# Designing a minibinder against a prevent-host-death protein

The target is a prevent-host-death protein from Actinomycetes.

Target sequence: MSGRRKMFQSSELSRHPAPVFDAAEDAPVEVTRRDGRPLVLMSADESDERDELLALAGQIIAITTRAGEDSLGDRFAERFDWMLALDADDRERCAGALVEASRAAFATGRAHLAVAELASWRSTAIALAEGLRATELDWLAEPLPVERP

Starting binder sequence: SISKEKALQIANLLIKIFEENPFLKEEVEELREKVKEGDVEGIKEVVAEIKEVAKIDVPQLLEIIEKLEEILNQ

The predicted pose of the binder on its target:
Amino acid sequence: MSGRRKMFQSSELSRHPAPVFDAAEDAPVEVTRRDGRPLVLMSADESDERDELLALAGQIIAITTRAGEDSLGDRFAERFDWMLALDADDRERCAGALVEASRAAFATGRAHLAVAELASWRSTAIALAEGLRATELDWLAEPLPVERP
Amino acid sequence: SISKEKALQIANLLIKIFEENPFLKEEVEELREKVKEGDVEGIKEVVAEIKEVAKIDVPQLLEIIEKLEEILNQ
């Protein structure tokens, strides 16, 4: 459910661009034109996050509509290979979290909710692949090997 | 106090964890610069910044980041 956008005329953008840009940094704005259809102006970050949400949603549709006995987590790991660093329970949690965050992102119009969830899980998986567990950081107290030429 | 070698190890781990993360791009680039300079105090400063961003955008890793910060500041 998207709310009403702030609206500016194209003449406002031409004469006083800074307030329009500032508003667009906060949320997408509509730019109305006398002789054309309205356009939307948004930050590049907002546009990129919306594209990423659409890509993620496409993967979720492909995964959830495929027949088979594979768990949701295993199907997700076929598409998101970094999930192979997660154990089976975490793969299932990750898959569920990505679906839930995507539903929330579409329901609220806030693509950030899905992008943040995906980024968090990917970084978690990389940390685990590097051997970083909150309970097992004692290995960092050991001396580093001497780097060879 | 922490050795330079251990501080660089922690910094390089954080770089690897976050190099593809869109919410920490500036912090990762800053951390790379501090590693090149061997600047342990600069590393501590950037890790504190990473922690503040993570509170909002990467909360799953906050506990790990906090523990690494403790090691850095010992």
């Amino acid at each position: 459910m998207s709310g009403r956008r702030k609206m500016f005329q194209s003449s406002e953008l031409s004469r006083h661009p800074a307030p329009v840009f500032d508003a667009a940094e906060d949320a997408p704005v509509e730019v109305t034109r006398r002789d054309g259809r309205p356009l939307v102006l948004m930050s590049a970050d907002e546009s990129d996050e919306r594209d990423e949400l659409l890509a993620l949603a496409g993967q979720i549709i492909a995964i959830t509509t495929r027949a088979g006995e594979d768990s949701l987590g295993d199907r997700f790991a076929e598409r998101f290979d970094w999930m192979l660093a997660l154990d089976a329970d975490d793969r299932e949690r990750c898959a569920g979290a990505l679906v839930e965050a995507s539903r929330a992102a579409f329901a609220t119009g806030r693509a950030h909710l899905a992008v943040a969830e995906l980024a968090s899980w990917r970084s978690t998986a990389i940390a685990l692949a590097e051997g970083l567990r909150a309970t097992e950081l004692d290995w960092l107290a050991e001396p580093l090997p001497v780097e060879r030429p | 106090s922490i050795s330079k070698e251990k501080a660089l190890q922690i910094a390089n781990l954080l770089i690897k964890i976050f190099e593809e993360n869109p919410f920490l791009k500036e912090e990762v680039e800053e951390l790379r610069e501090k590693v090149k300079e061997g600047d342990v105090e600069g590393i501590k400063e950037v890790v504190a910044e990473i922690k503040e961003v993570a509170k909002i955008d990467v909360p799953q890793l906050l506990e790990i980041i906090e523990k690494l910060e403790e090691i850095l500041n010992q």

Nothing here is measured in a laboratory: the structures are computed, and each effect is judged from the predicted interface.

## Trial 1: Asn21 to Lys

Binder Asn21, a loop residue that hydrogen-bonds to target Ser123, becomes Lys. Computed binding goes down sharply, so the starting design stays. The variant has no reliably predicted position on the target. Lysine is probably too long to reproduce the short amide's hydrogen bond.

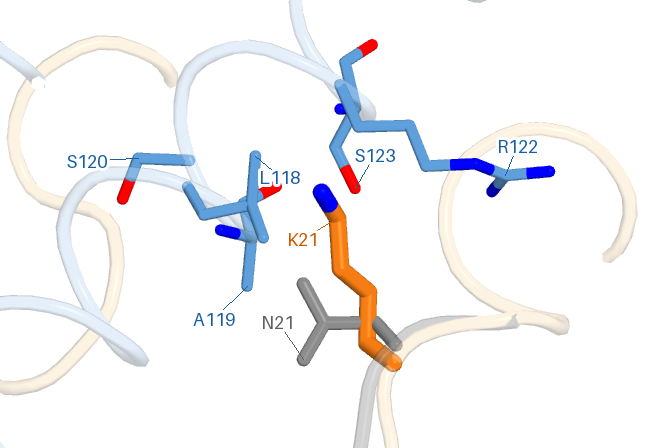
Asn21 (gray) to Lys (orange), overlaid on the earlier pose, with target residues including Ala119 and Ser123 in blue. Here and below, any dashes link polar atoms that lie close in one sampled model; the text counts only contacts that most of the models share.

## Trial 2: Pro59 to Ser

Binder Pro59, in helix 4, only grazes target Ser120. Replacing it with Ser is predicted to weaken binding greatly, and Pro is kept. No dependable binding arrangement emerges. Direct contact explains little here, but proline's rigid ring may shape the start of the helix.

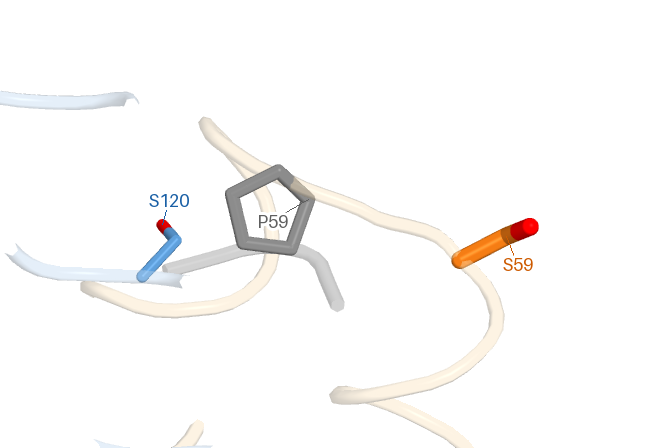
Pro59 to Ser, overlaid on the earlier pose beside target Ser120.

## Trial 3: Asn21 to Pro and Pro22 to Arg

In the binder's loop, Asn21 bonds to target Ser123, while Pro22 brushes target Val115 and Ala119. The double variant is expected to be a much weaker binder and is dropped. Its placement is uncertain. Losing the Asn21 amide may be enough, as trial 1 suggests, though shifting the proline could also distort the loop.

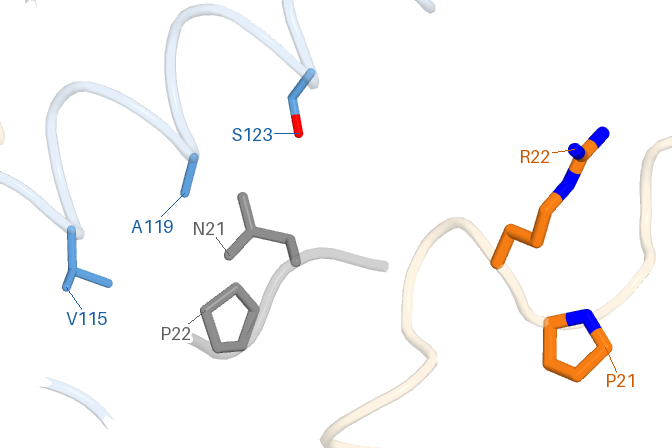
Asn21 to Pro and Pro22 to Arg, overlaid on the earlier pose near target Val115, Ala119 and Ser123.

## Trial 4: Lys16 to Asn and Lys67 to Phe

Binder Lys16, in helix 1, forms a salt bridge with target Glu130; binder Lys67, in helix 4, rests against target Ala134 and Leu137. Computed binding falls steeply, so both lysines stay. The variant finds no clear docking position. Removing two positive charges beside an acidic stretch of the target may be costly, but the two effects cannot be separated.

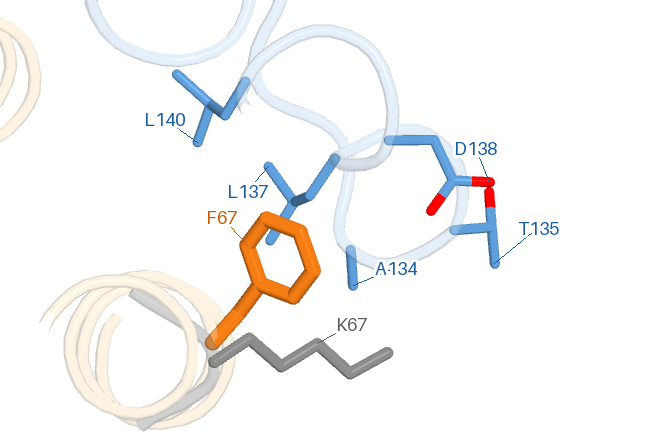
Lys67 to Phe, overlaid on the earlier pose near target Ala134, Leu137 and Asp138.

## Trial 5: Glu5 to Leu

Binder Glu5, in helix 1, has no persistent contact with the target. Leu here is predicted to weaken binding severely and is not adopted. The complex can no longer be modelled with confidence, a result the contacts do not explain.

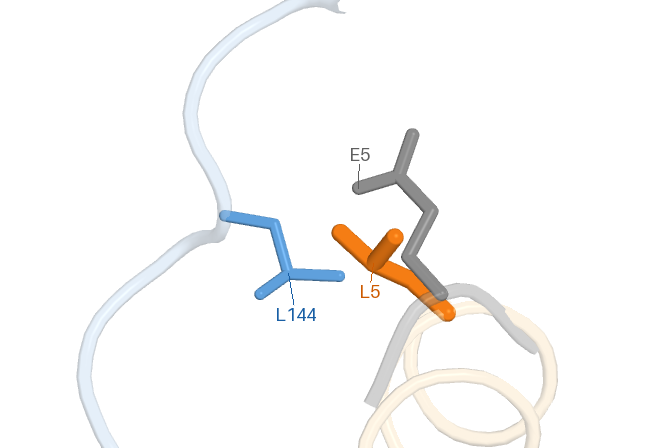
Glu5 to Leu, overlaid on the earlier pose with target Leu144.

## Trial 6: Lys16 to Arg and Leu61 to Tyr

Binder Lys16 pairs with target Glu130, and binder Leu61, in helix 4, lies against target Ser123 and Thr124. A far weaker binder is expected, leaving the starting design as the best design so far. No reliable pose is found. Since Arg preserves the charge, crowding by the tyrosine ring is a plausible cause, although neither substitution is tested alone.

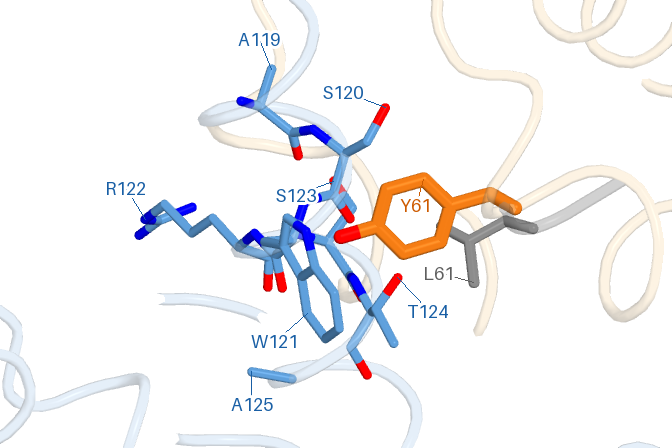
Leu61 to Tyr, overlaid on the earlier pose near target Ser120, Ser123 and Thr124.

## Trial 7: Gln9 to Trp and Glu20 to Tyr

Binder Gln9, in helix 1, touches target Leu140, and the binder's loop residue Glu20 touches target Arg122. Computed binding goes down a long way, and the pair is discarded. Trp9 reaches target Trp139 as well as Leu140, but Tyr20 hardly meets Arg122. Losing a negative charge beside that arginine may outweigh the added hydrophobic contact, though Trp9 could share the blame.

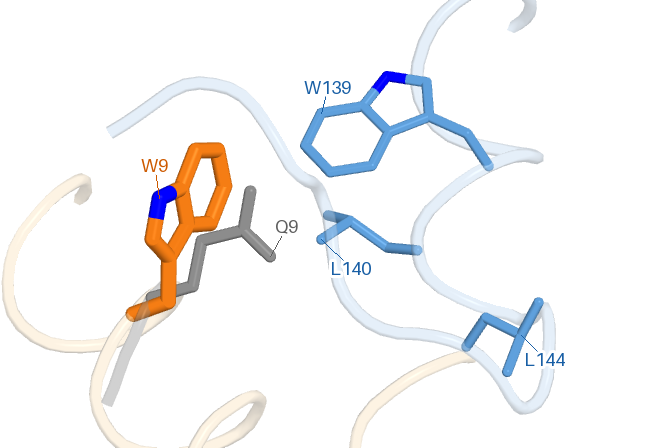
Gln9 to Trp, with target Trp139, Leu140 and Leu144.

## Trial 8: Ile71 to Leu

Binder Ile71, late in helix 4, sits against target Leu140. With Leu, predicted binding is essentially unchanged, and Ile stays. Leu71 keeps that contact, although binder Gln9 and Ile17 lose touch with target Leu140 and Leu132, respectively. Either aliphatic shape seems to suit this hydrophobic patch.

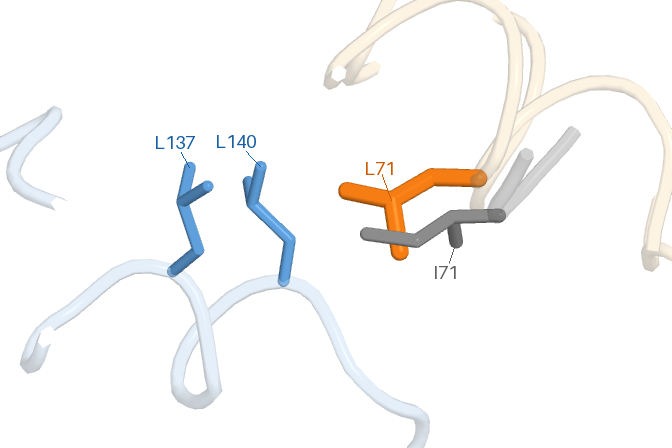
Ile71 to Leu, with target Leu137 and Leu140.

## Trial 9: Leu24 to Phe

Binder Leu24, a loop residue without lasting target contact, becomes Phe. The variant is expected to be a stronger binder and becomes the best design so far. Phe24 makes no steady contact either, but binder Asn21 now lies against target Ala119 and hydrogen-bonds to its backbone. Binder Gln60 also shifts its packing from target Ser120 to Thr124. The larger ring probably acts indirectly, settling the loop into a better fit.

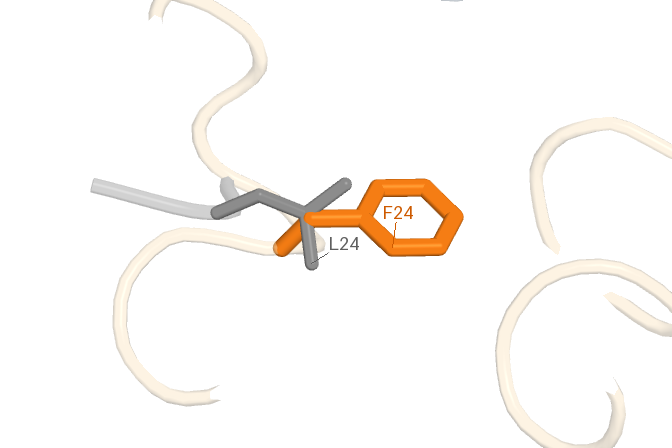
Leu24 to Phe, with no target residue near enough to be drawn.

## Trial 10: Asp57 to Pro and Gln60 to Ile

In the Phe24 design, the binder's loop residue Asp57 skims target Ser120, while Gln60, in helix 4, hydrogen-bonds to target Ser120 and Thr124. Together the substitutions are predicted to strengthen binding, and both are carried forward. Pro57 presses against target Glu117 and Ser120, and Ile60 against target Trp121 and Thr124. Binder Val58 and Leu61 also gain packing. A snugger nonpolar surface may more than repay the lost hydrogen bonds, but the credit belongs to the pair.

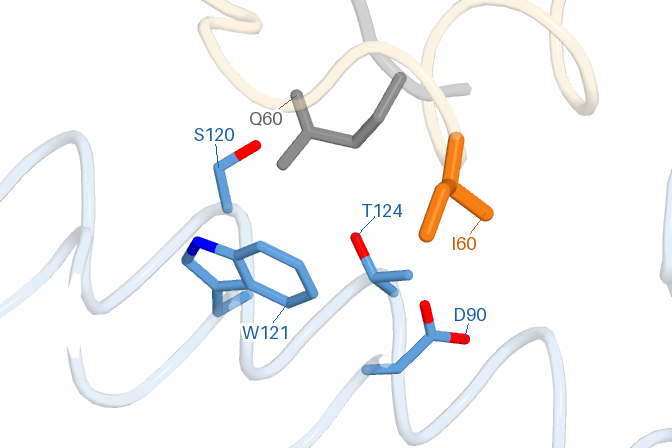
Gln60 to Ile, with target Asp90, Ser120, Trp121 and Thr124.

## Trial 11: Ile60 to Pro and Leu68 to Ala

In binder helix 4, Ile60 contacts target Trp121 and Thr124, and Leu68 contacts target Leu137. Computed binding drops far below that of the trial 10 design, which is retained. Pro60 keeps both partners, but Ala68 scarcely reaches Leu137, and binder Pro57 loses its packing. Proline may distort the helix by removing a backbone hydrogen-bond donor, while alanine may leave a hydrophobic gap.

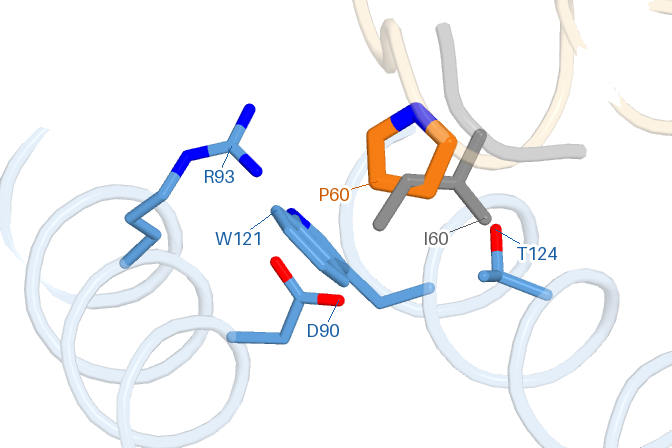
Ile60 to Pro, with target Asp90, Arg93, Trp121 and Thr124.

## Trial 12: Leu61 to Phe and Ile64 to Thr

Binder Leu61 lies across target Ser120, Ser123 and Thr124; one turn along, Ile64 meets target Leu132 and Ala134. This pair is predicted to weaken binding greatly and is rejected. Phe61 touches target Thr124 and Ala127 but neither serine, and Thr64 retains only Leu132. The ring may fit poorly against the target helix, and the smaller, polar threonine may cover its hydrophobic neighbors less well.

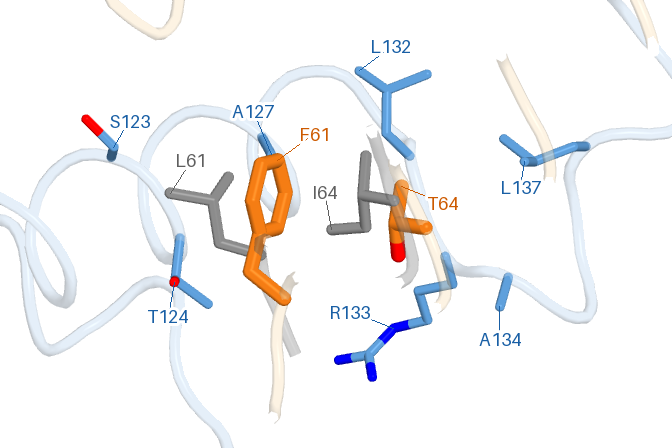
Leu61 to Phe and Ile64 to Thr, with target residues including Thr124, Ala127, Leu132 and Ala134.

## Trial 13: Leu61 to Gly

This substitution removes the binder side chain spanning target Ser120, Ser123 and Thr124. Computed binding goes down, so Leu remains. Gly61 makes only glancing contact with Thr124, and binder Ile60 loses target Trp121, although binder Ile64 picks up target Ala127 and Leu128. Leucine probably supplies both useful bulk and helix stability that glycine lacks.

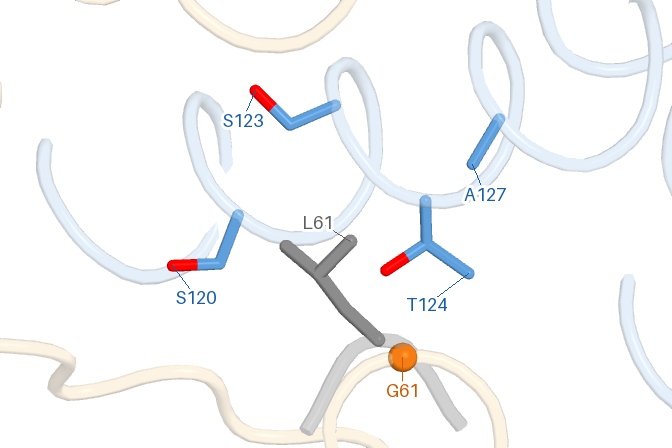
Leu61 to Gly, with target Ser120, Ser123, Thr124 and Ala127.

## Trial 14: Glu20 to Trp and Val58 to Leu

Binder Glu20 now forms a salt bridge with target Arg122, and binder Val58, in the loop before helix 4, touches target Ser120, Trp121 and Thr124. The variant is expected to be a much weaker binder and is set aside. Trp20 touches Arg122 without the charge pairing, Leu58 loses Thr124, and binder Pro57 leaves target Glu117. The result echoes trial 7 in suggesting that the acid matters, but neither trial isolates it.

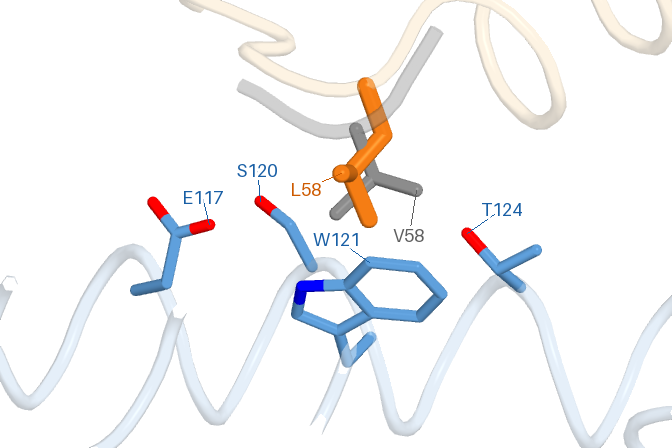
Val58 to Leu, with target Glu117, Ser120, Trp121 and Thr124.

## Trial 15: Gln9 to Glu

In the best design so far, binder Gln9 only brushes target Trp139 and Leu140. Glu leaves computed binding about level and is not taken up. It does settle against Leu140, but a carboxylate presumably gains little from a nonpolar partner.

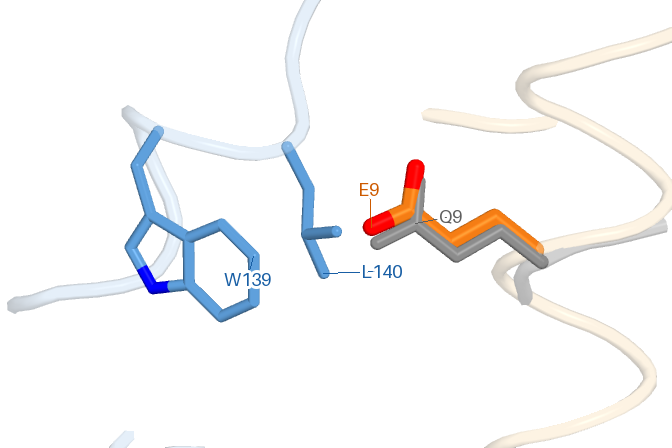
Gln9 to Glu, with target Trp139 and Leu140.

## Trial 16: Ile56 to Ser and Ile60 to Lys

The binder's loop residue Ile56 grazes target Ser120, while Ile60 rests on target Trp121 and Thr124. Predicted binding hardly moves, and both isoleucines are kept. Ser56 remains marginal. Lys60 lies along target Thr124 and Leu128 and forms a salt bridge with target Asp90, but also approaches target Arg133. Repulsion there and the lost Trp121 contact may offset the new attraction.

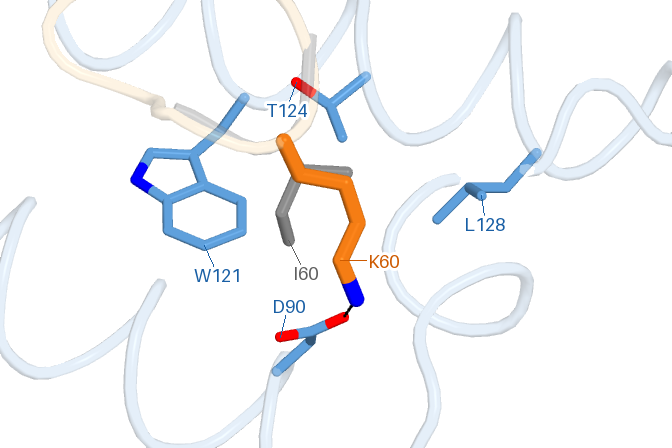
Ile60 to Lys, with target Asp90, Trp121, Thr124 and Leu128.

## Trial 17: Ile2 to Tyr and Phe18 to Asn

Binder Ile2, near the chain's start, has no regular target partner, whereas Phe18, in helix 1, leans on target Ser123. Computed binding goes down heavily, and neither substitution is kept. The binder can no longer be placed reliably. Losing the aromatic ring may undermine the interface or the binder's own fold, though Tyr2 could contribute.

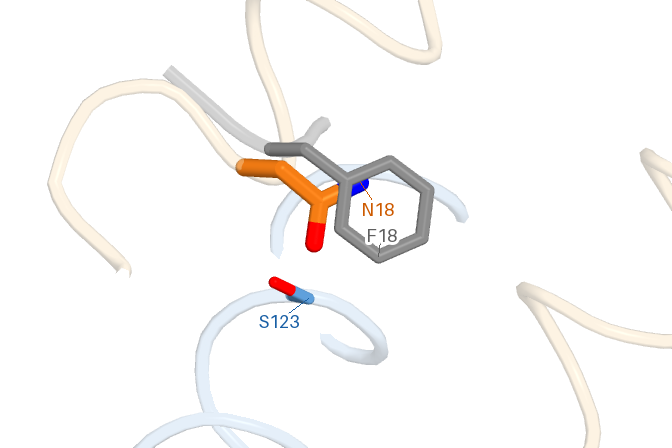
Phe18 to Asn, overlaid on the earlier pose beside target Ser123.

## The final design and what the target wants

The best design overall comes from trial 10 and carries Leu24 to Phe, Asp57 to Pro and Gln60 to Ile. It is expected to be a far stronger binder than the starting design, and its interface is confidently predicted.

Final binder sequence: SISKEKALQIANLLIKIFEENPFFKEEVEELREKVKEGDVEGIKEVVAEIKEVAKIPVPILLEIIEKLEEILNQ

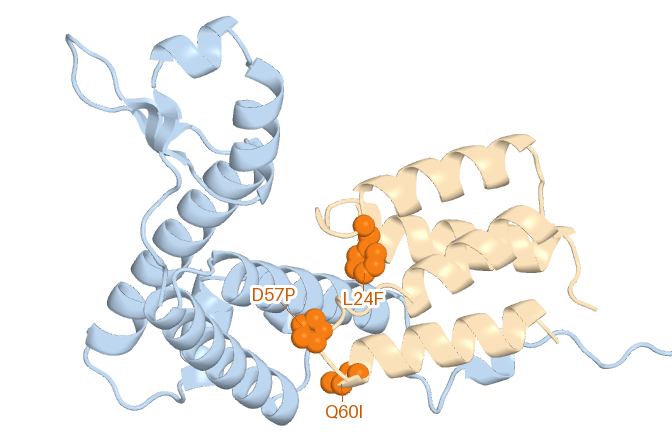
The final complex, with the target pale blue, the binder pale orange and side chains that differ from the start as orange spheres.

The predictions favor close, largely nonpolar packing along the target helix from His112 to Glu130. Binder Leu13, Ile17, Phe18 and Phe23 line that helix, while the short amide of Asn21 bonds to target Ser123 and the Ala119 backbone, apparently helped by binder Phe24. Compact nonpolar side chains at binder positions 57, 58, 60 and 61 cover the region around target Ser120, Trp121 and Thr124. Leu fares best among the residues tried at 61, and Lys appears tolerable at 60. Binder Ile64, Leu68 and Ile71 extend the aliphatic surface to target Leu132, Leu137 and Leu140.

The favored design also pairs binder Lys16, Glu20 and Lys67 with target Glu130, Arg122 and Asp138, respectively. The predictions argue against Lys at binder position 21, Gly at 61, Ser at 59 and Leu at 5, even though the last two positions make little or no target contact. On the less certain evidence of paired substitutions, they also discourage aromatic rings at 20 or 61, Pro at 60, and smaller side chains at 18, 64 or 68.